# Mutating a minibinder against a PAP2 family protein

The target is a PAP2 family protein from Alcanivoracaceae.

Target sequence: MLIQAGDFISSNARYVAHAHAAAHKDIDGTLQLILANHAGRWTKAWLKDEVQRGRPDGTDQRSFPSGHTMKASVPAWYVTERYGWREGWPYHVGAAVAGAARVEQKRHYAEDVIGTHLLAWGVTRLVTGRDGAPPPVGVTVERGVRLHFFGAF

Starting binder: ETIKEKIVKEIKKVLGGSANPEDVKLVTLAALGVFDMDDDVNEESEENALKFAVFVAKLLKKKN

Here is the predicted structure of the unmutated complex.
């Protein structure tokens, strides 16, 4: 039950968050969520290759960061940063379930999961605008659909 | 026919011929967003993105 719930949440959190942004009619937020998910995916892949931490089950050296946790955590932080904690807290419960499932499977240490959740926060905050302010790294929609990067890290 | 073109067609079926262009753009971007994050792009990936686009379009239609 826990493992199945974790896998379901990891696979579906981005769908729910995109529907959430669409319900707000928030095209800028939709673009920010796209960026956040890709940034999370890239950061996860890069750090797995750099950190080379052995998993609890001994299968490989790709323990940190947790991919399943990242997939759930980015949408959680996006909704929280963009729309506030009142709307975002259920996504964080989902991320906790996803992370706990991976620890139960011996695929990750608890610290991998916690660290990934914090990493997702850092990544998401860079590309998500809040309180009417633009994000540090952003995109625009001009006449038609146009994607621009305002700056670099 | 590209996945984007398929998505737009499905959205317009739901929203109708006088659909708000901004709503069409929004749902298209959301559907492409979930599609681009699939690990293996295949027939199931396209079907999931199309189903999602339809779901979100219906959500927006209901709010209007």
């Amino acid at each position: 039950m826990l493992i199945q719930a974790g896998d379901f949440i990891s696979s579906n959190a981005r769908y729910v968050a995109h529907a959430h942004a669409a319900a707000h009619k928030d095209i800028d937020g939709t673009l920010q969520l796209i960026l956040a998910n890709h940034a999370g995916r890239w950061t996860k892949a890069w750090l797995k290759d750099e950190v080379q931490r052995g998993r609890p089950d001994g299968t490989d050296q790709r323990s940190f960061p947790s991919g399943h946790t990242m997939k759930a955590s980015v949408p959680a932080w996006y909704v929280t940063e963009r729309y506030g904690w009142r709307e975002g807290w259920p996504y964080h419960v989902g991320a906790a379930v996803a992370g706990a499932a991976r620890v139960e499977q011996k695929r990750h240490y608890a610290e991998d999961v916690i660290g990934t959740h914090l990493l997702a926060w850092g990544v998401t905050r860079l590309v998500t605008g809040r309180d009417g302010a633009p994000p540090p790294v952003g995109v625009t929609v001009e006449r038609g659909v146009r994607l621009h990067f305002f700056g670099a890290f | 026919e590209t996945i984007k073109e398929k998505i737009v067609k499905e959205i317009k079926k739901v929203l109708g011929g006088s659909a708000n262009p901004e709503d069409v753009k929004l749902v298209t971007l959301a559907a492409l967003g979930v599609f681009d994050m699939d690990d293996d792009v295949n027939e199931e990936s396209e079907e999931n993105a199309l189903k999602f686009a339809v779901f979100v379009a219906k959500l927006l239609k209901k709010k209007n």

All structures and binding effects here are computed, and none has been tested experimentally.

## Helix 2 and the binder's tail

The first mutant changes Lys25 to Glu and Met37 to Thr. The binder's Lys25 rests on target Ile27, and Met37 on target Arg14, Asn37, His38 and Arg41. This variant is predicted to bind about as well, so the baseline stays. Thr37 hydrogen-bonds to Arg14 while the binder's Asp38 loses its salt bridge there, perhaps an even trade.

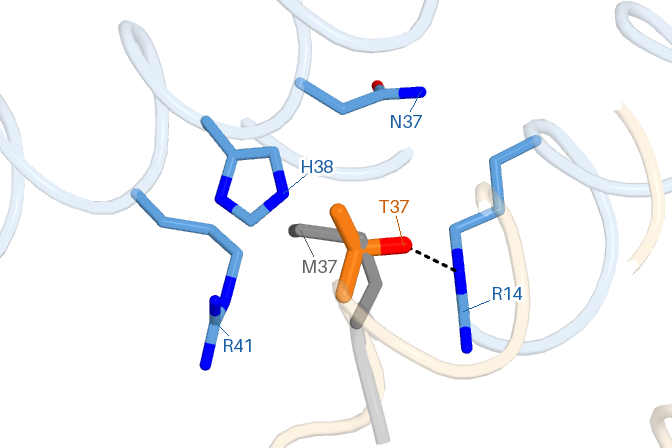
Met37 (gray) to Thr (orange), with target Arg14, Asn37, His38 and Arg41 in blue. These views use one predicted model apiece and draw its polar contacts as dashes; the description keeps to bonds found in a majority of the models.

Next come Leu26 to Met, Ala30 to Ser, Met37 to Leu and Asn64 to Ser. Leu26 touches target Ala22, Lys25 and Ile27, Ala30 meets target His18, and Asn64 hydrogen-bonds to target Lys25. The predicted outcome is a loss of binding. Asn64's bond disappears, as does one from the binder's Lys63 to target Ala23, probably loosening the tail.

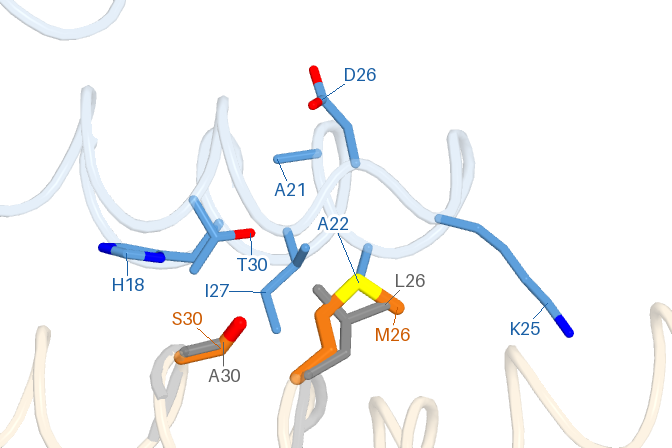
Leu26 to Met and Ala30 to Ser, near target His18, Ala22, Lys25 and Ile27.

Let's talk about Lys25 to Arg, Leu29 to Trp, Ala30 to Leu and Phe55 to Leu. Leu29 lies against target Ile27 and Leu31, while Phe55 grazes target Ala19. The set is predicted to hurt binding badly, and no reliable complex emerges. Extra bulk at 29 and 30 may crowd helix 2 off the target.

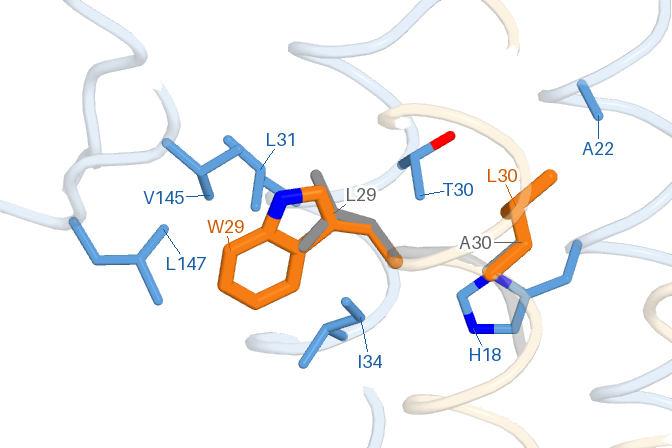
Leu29 to Trp and Ala30 to Leu, overlaid on the baseline pose near target His18, Leu31 and Ile34.

Asp36 to Lys alters a residue skimming target His38 and Arg41, and Asn64 to Val replaces a partner of target Lys25. This variant is expected to bind less well. Valine's side chain cannot hydrogen-bond, and the binder's Val34 also loses its backbone bond to target Arg14. Lysine may be unwelcome near Arg41.

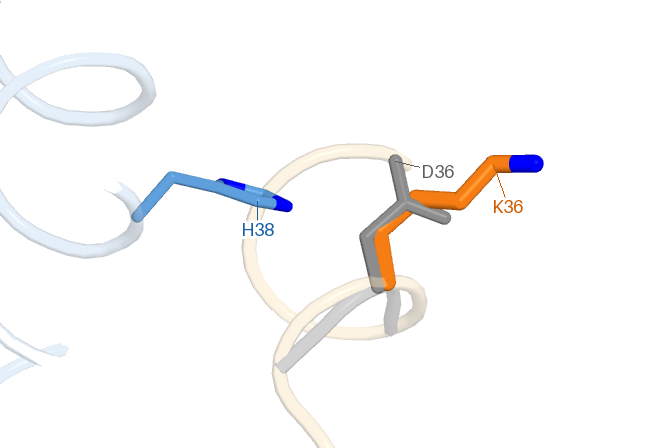
Asp36 to Lys, beside target His38.

## Around target His18

On helix 3, Phe52 to Thr comes with Leu59 to Met. Phe52 covers target Tyr15, His18 and Ala19, while Leu59 brushes target Ala19 and Ala23. The computed outcome is a large loss of binding, with no dependable pose. Threonine is probably too small to replace the ring.

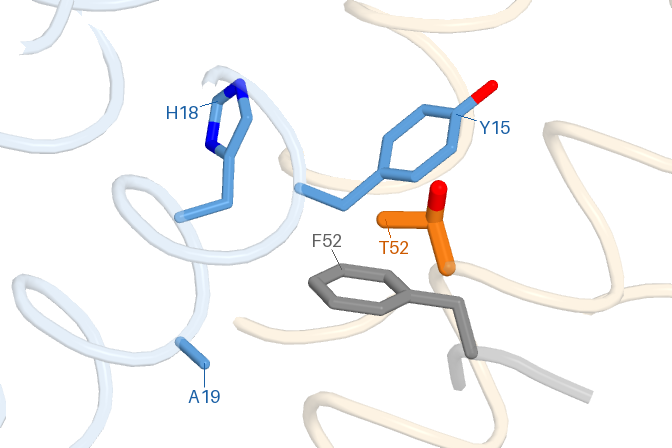
Phe52 to Thr, facing target Tyr15, His18 and Ala19.

Consider Leu29 to His, Ala30 to Leu, Met37 to Tyr and Leu60 to Pro. The first three sit along helix 2's contact face, and Leu60 leans on target Lys25. Predicted binding suffers greatly, and the placement is uncertain. Proline could disrupt helix 3, though any of the four might contribute.

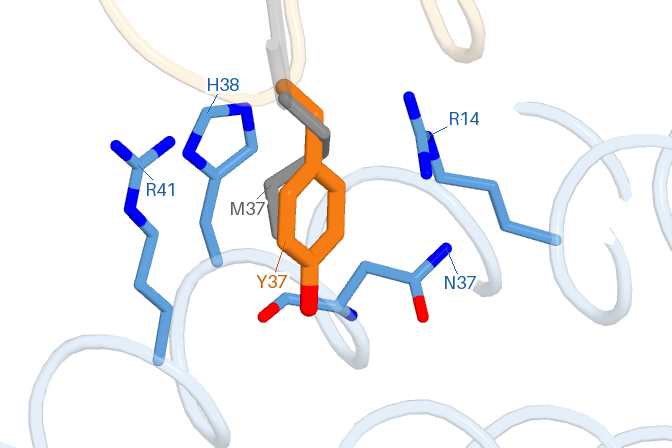
Met37 to Tyr, overlaid on the baseline pose beside target Arg14, Asn37, His38 and Arg41.

Lys25 to Ala, Ala30 to Val, Lys63 to Tyr and Asn64 to Trp alter contacts with target Ile27, His18, Ala23 and Lys25, respectively. This variant is predicted to be far less able to bind. It finds no convincing pose, possibly because valine crowds His18 or the tail cannot accommodate the rings.

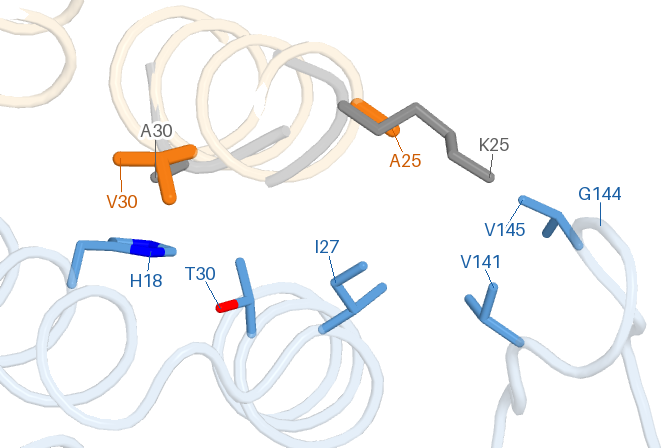
Ala30 to Val and Lys25 to Ala, near target His18, Ile27 and Thr30.

## Around target Ile27

Now take Lys25 to Phe, Leu26 to Ile, Ala30 to Val and Lys63 to Leu. The first two share target Ile27, Ala30 faces His18, and Lys63 bonds to the target's Ala23 backbone. The modeled outcome is a steep loss, again without a trustworthy complex. Enlarging Ala30 is a recurring suspect, though never tested alone.

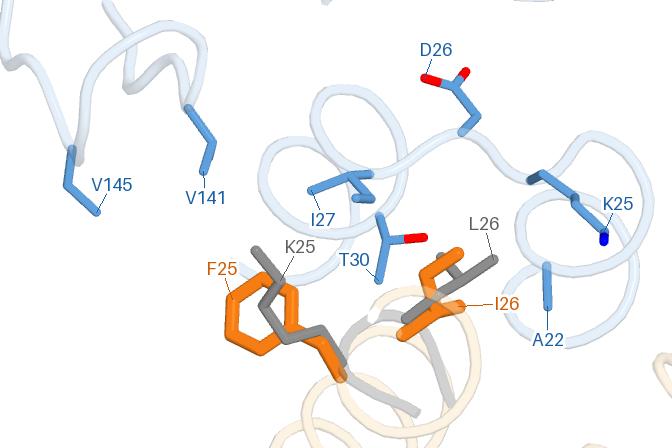
Leu26 to Ile and Lys25 to Phe, near target Ala22, Lys25 and Ile27.

Let's look at Leu26 to Ile with Asn48 to Arg. Leu26 nestles against target Ala22, Lys25 and Ile27, and Asn48 only grazes target Tyr15. The pair is predicted to help binding and becomes the baseline. The contacts don't explain why: both positions keep their partners, and Val34 loses its backbone bond to target Arg14.

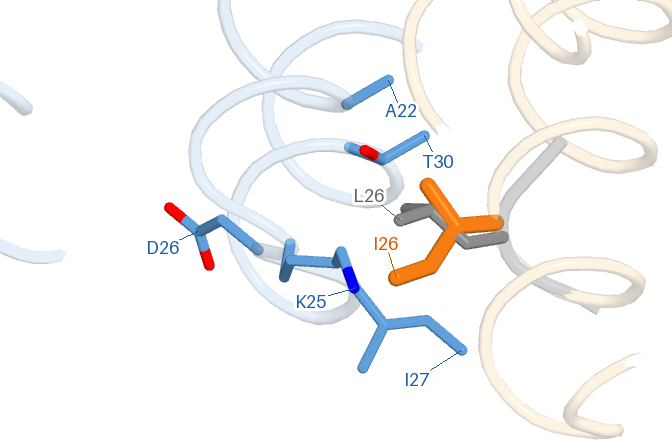
Leu26 to Ile, beside target Ala22, Lys25 and Ile27.

## Around target Arg14 and Arg41

Lys25 to Ser, Ala30 to Ser, Asp38 to Gln and Phe52 to Tyr change residues touching target Ile27, His18, Arg14 and the Tyr15 patch, respectively. This variant is expected to bind far less well. Ser30, Gln38 and Tyr52 all gain hydrogen bonds, but the Arg14 salt bridge goes, along with some packing by Val34 and Met37. The new bonds apparently cannot compensate.

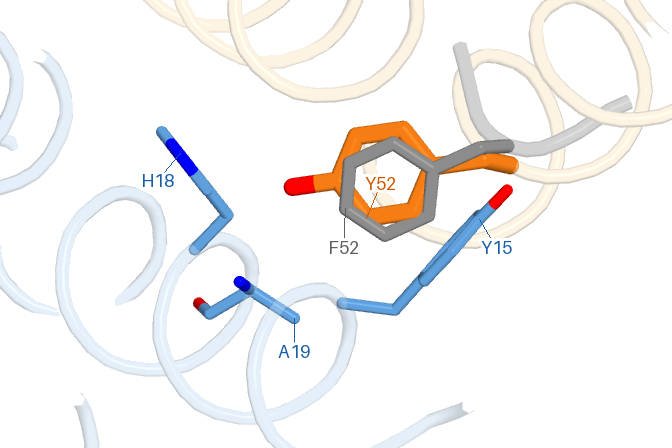
Phe52 to Tyr, against target Tyr15, His18 and Ala19.

Next are Leu29 to Pro, Asp36 to Ala, Met37 to Gln and Lys63 to Tyr. Leu29 contacts target Ile27 and Leu31, Asp36 and Met37 lie by target Arg41, and Lys63 holds target Ala23. The outcome is a large predicted loss, with no settled pose. Proline may distort helix 2.

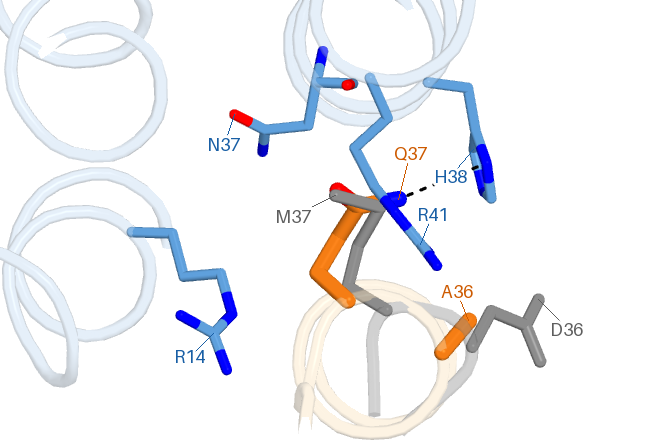
Met37 to Gln and Asp36 to Ala, near target Arg14, His38 and Arg41.

Let's turn to Glu22 to Asp, Met37 to Val, Asp38 to Ser and Lys51 to Gly. Glu22 skims target Ile27, Met37 and Asp38 engage target Arg14, and Lys51 has no stable partner. Together they help predicted binding, and all enter the baseline.

Asp22 settles onto Ile27, Val37 keeps methionine's packing partners, and Ser38 hydrogen-bonds to Arg14. The backbones of Val34 and Asp36 bond to Arg14 and Arg41, respectively, while the binder's Asp39 switches its salt bridge from Arg41 to target Lys71. Smaller side chains may let this stretch sit closer.

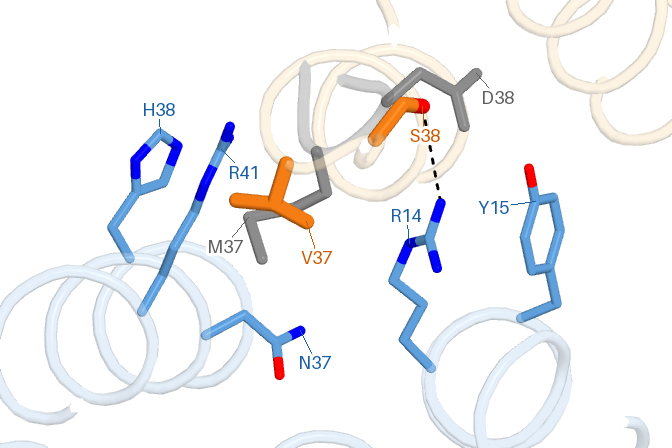
Met37 to Val and Asp38 to Ser, among target Arg14, Asn37, His38 and Arg41.

The next mutant combines Val34 to Ala, Ser38 to Asp, Arg48 to Ile and Asn64 to Glu. Val34 packs against target Arg14, Tyr15 and His18, and Arg48 now hydrogen-bonds to target Asn12. Ser38 and Asn64 bond to target Arg14 and Lys25. This variant is predicted to bind much more weakly. Asp38 regains its salt bridge, but the bonds from 48 and 64 vanish, and alanine probably fills its site less well.

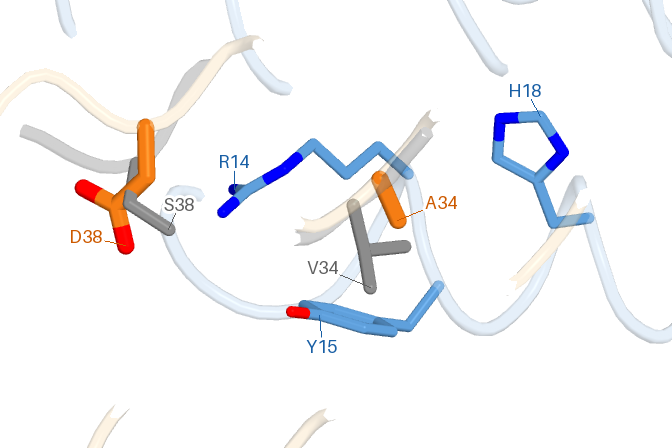
Val34 to Ala and Ser38 to Asp, beside target Arg14, Tyr15 and His18.

Ile26 to Leu, by target Ile27, now joins Asp36 to Phe, Val37 to Asp and Arg48 to Asn. Asp36 and Val37 contact target Arg41, and Arg48 reaches target Asn12 and Tyr15. The computed outcome is a large loss. Asp37 forms salt bridges with both target arginines but leaves target Asn37 and His38, and Val34 and Ser38 lose hold of Arg14. Packing may matter more here than charge pairing.

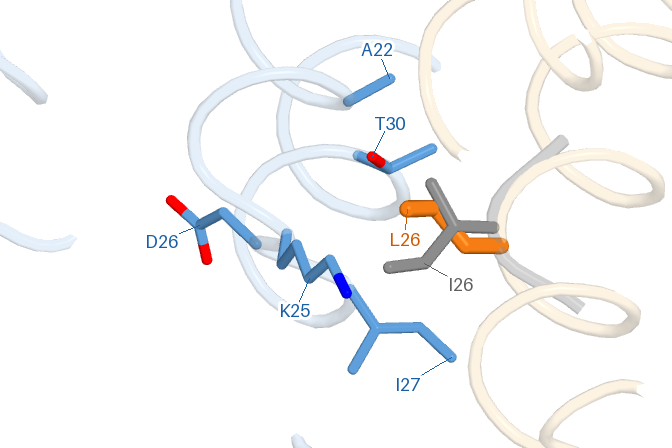
Ile26 to Leu, near target Ala22, Ile27 and Thr30.

Consider Ile26 to Leu, Val34 to Phe, Asp39 to Asn and Asn64 to Ser, which touch target Ile27, His18, Lys71 and Lys25, respectively. They are predicted to hurt binding severely, leaving no credible pose. Phenylalanine may overfill Val34's site, and asparagine cannot form Asp39's salt bridge.

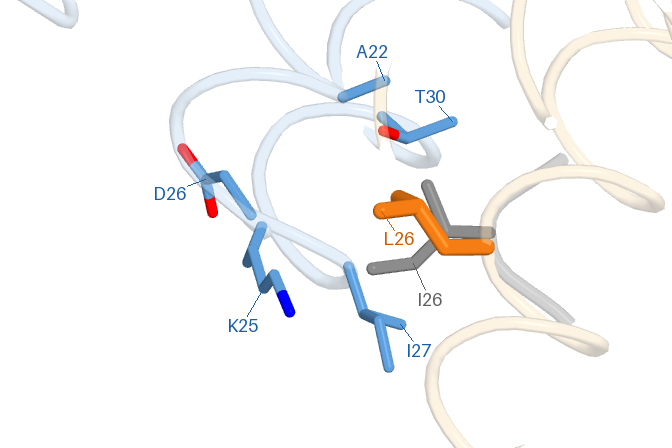
Ile26 to Leu, by target Lys25, Asp26 and Ile27.

## Both ends of the interface

Asp23 to Ser, Leu60 to Tyr and Asn64 to Gly replace partners of target Lys25, while Val37 to Glu changes the residue between the target's arginines. This variant is expected to bind far less well. Glu37 pairs with target Arg14 and Tyr60 bonds to target Ala22, but all three mutated partners let go of Lys25, a plausible cost.

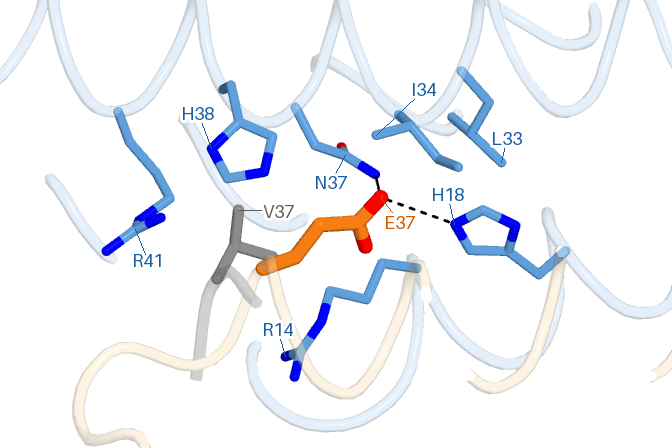
Val37 to Glu, among target Arg14, His18 and Asn37.

Val34 to Ala and Val37 to Asp change the valines that together cover target Arg14, Tyr15, His18, Asn37, His38 and Arg41. The outcome is a large predicted loss. Ala34 packs only against Tyr15, and Asp37 gives up Asn37 and His38 while gaining a salt bridge to Arg41. Lost nonpolar contact is the likely reason.

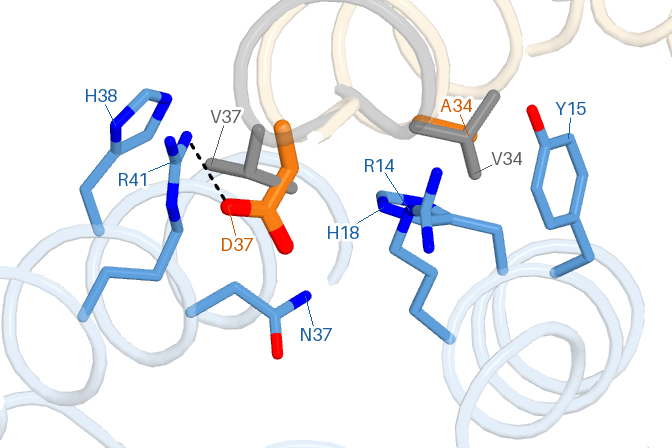
Val37 to Asp and Val34 to Ala, near target Arg14, His18, His38 and Arg41.

Let's talk about Ile26 to Leu, Asp36 to Phe, Ser38 to Asp and Lys63 to Leu. Ile26 lies on target Ile27, and the others hydrogen-bond to target Arg41, Arg14 and Ala23, respectively. The set hurts predicted binding greatly. Asp38 pairs with Arg14 and Leu63 rests on Ala23, but Phe36 loses the Arg41 bond and Val34 leaves Arg14, suggesting that the end of helix 2 has shifted.

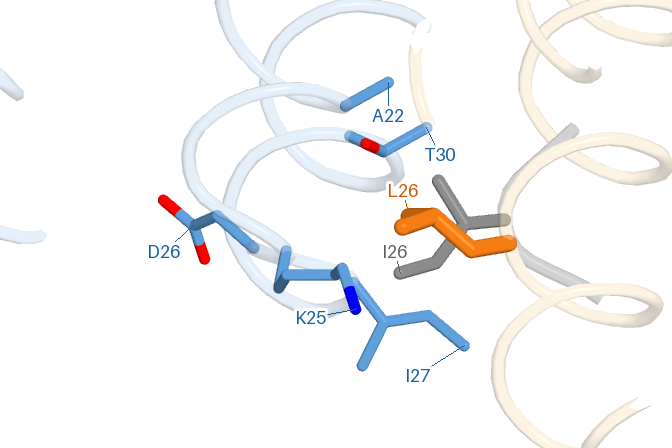
Ile26 to Leu, facing target Ala22, Lys25 and Ile27.

Now take Ile26 to Leu, Val27 to Ala, Arg48 to Asn and Lys63 to Leu. Ile26 and Lys63 flank target Lys25, the binder's Val27 makes no lasting contact, and Arg48 bonds to target Asn12 but sits near the like-charged Arg14. This variant is predicted to bind better and becomes the baseline.

Leu26 also reaches target Thr30, Leu63 packs against target Ala23 and Lys25, and Leu59 joins it on Ala23. Broader nonpolar contact and less repulsion may both help, though three of these mutations also appeared in losing combinations.

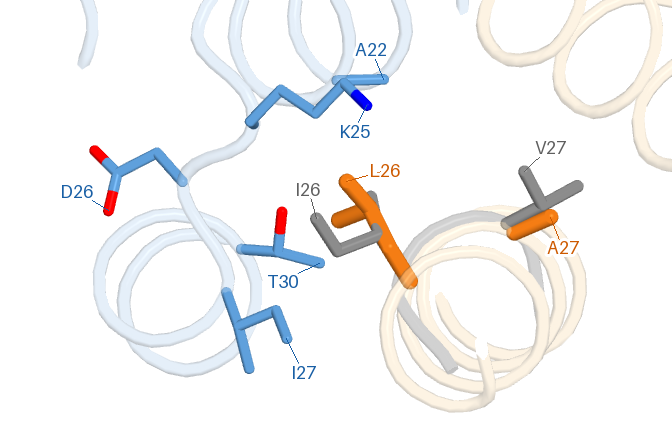
Ile26 to Leu and Val27 to Ala, near target Ala22, Lys25, Ile27 and Thr30.

## What this target wants

That last mutant is the best overall, predicted to bind far better than the start. It carries Glu22 to Asp, Val27 to Ala, Met37 to Val, Asp38 to Ser, Lys51 to Gly and Lys63 to Leu.

Final binder: ETIKEKIVKEIKKVLGGSANPDDVKLATLAALGVFDVSDDVNEESEENALGFAVFVAKLLKKLN

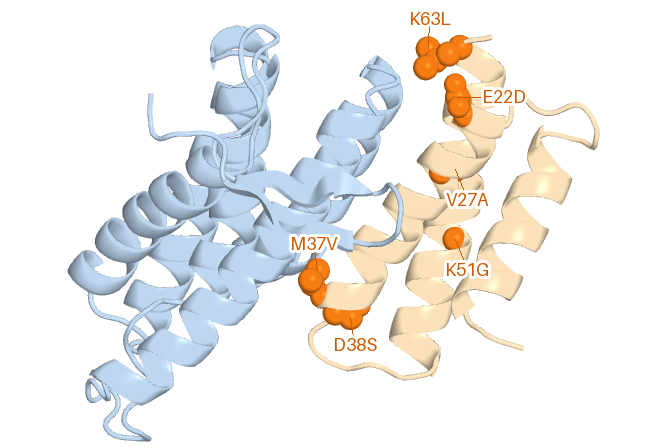
The final complex, with the target pale blue, the binder pale orange and side chains that differ from the start as orange spheres.

Mutations always came in groups, so individual preferences are inferences. The predictions favor a closely fitted nonpolar center: small Ala30 against target His18, Val34 and Phe52 around target Tyr15 and His18, and compact Val37 by target Asn37, His38 and Arg41. Leucine or isoleucine suits position 26, with leucines at 29, 59, 60 and 63 extending the packing.

At the edges, they favor polar partners: Asp23 and Asn64 for target Lys25, Ser38 for Arg14, Asp36 with its backbone bond to Arg41, and Asp39 for Lys71. They argue against helix prolines, extra bulk at 30, 34 or 36, shrinking Val34 or Phe52, and acids at 37, even when those form new salt bridges.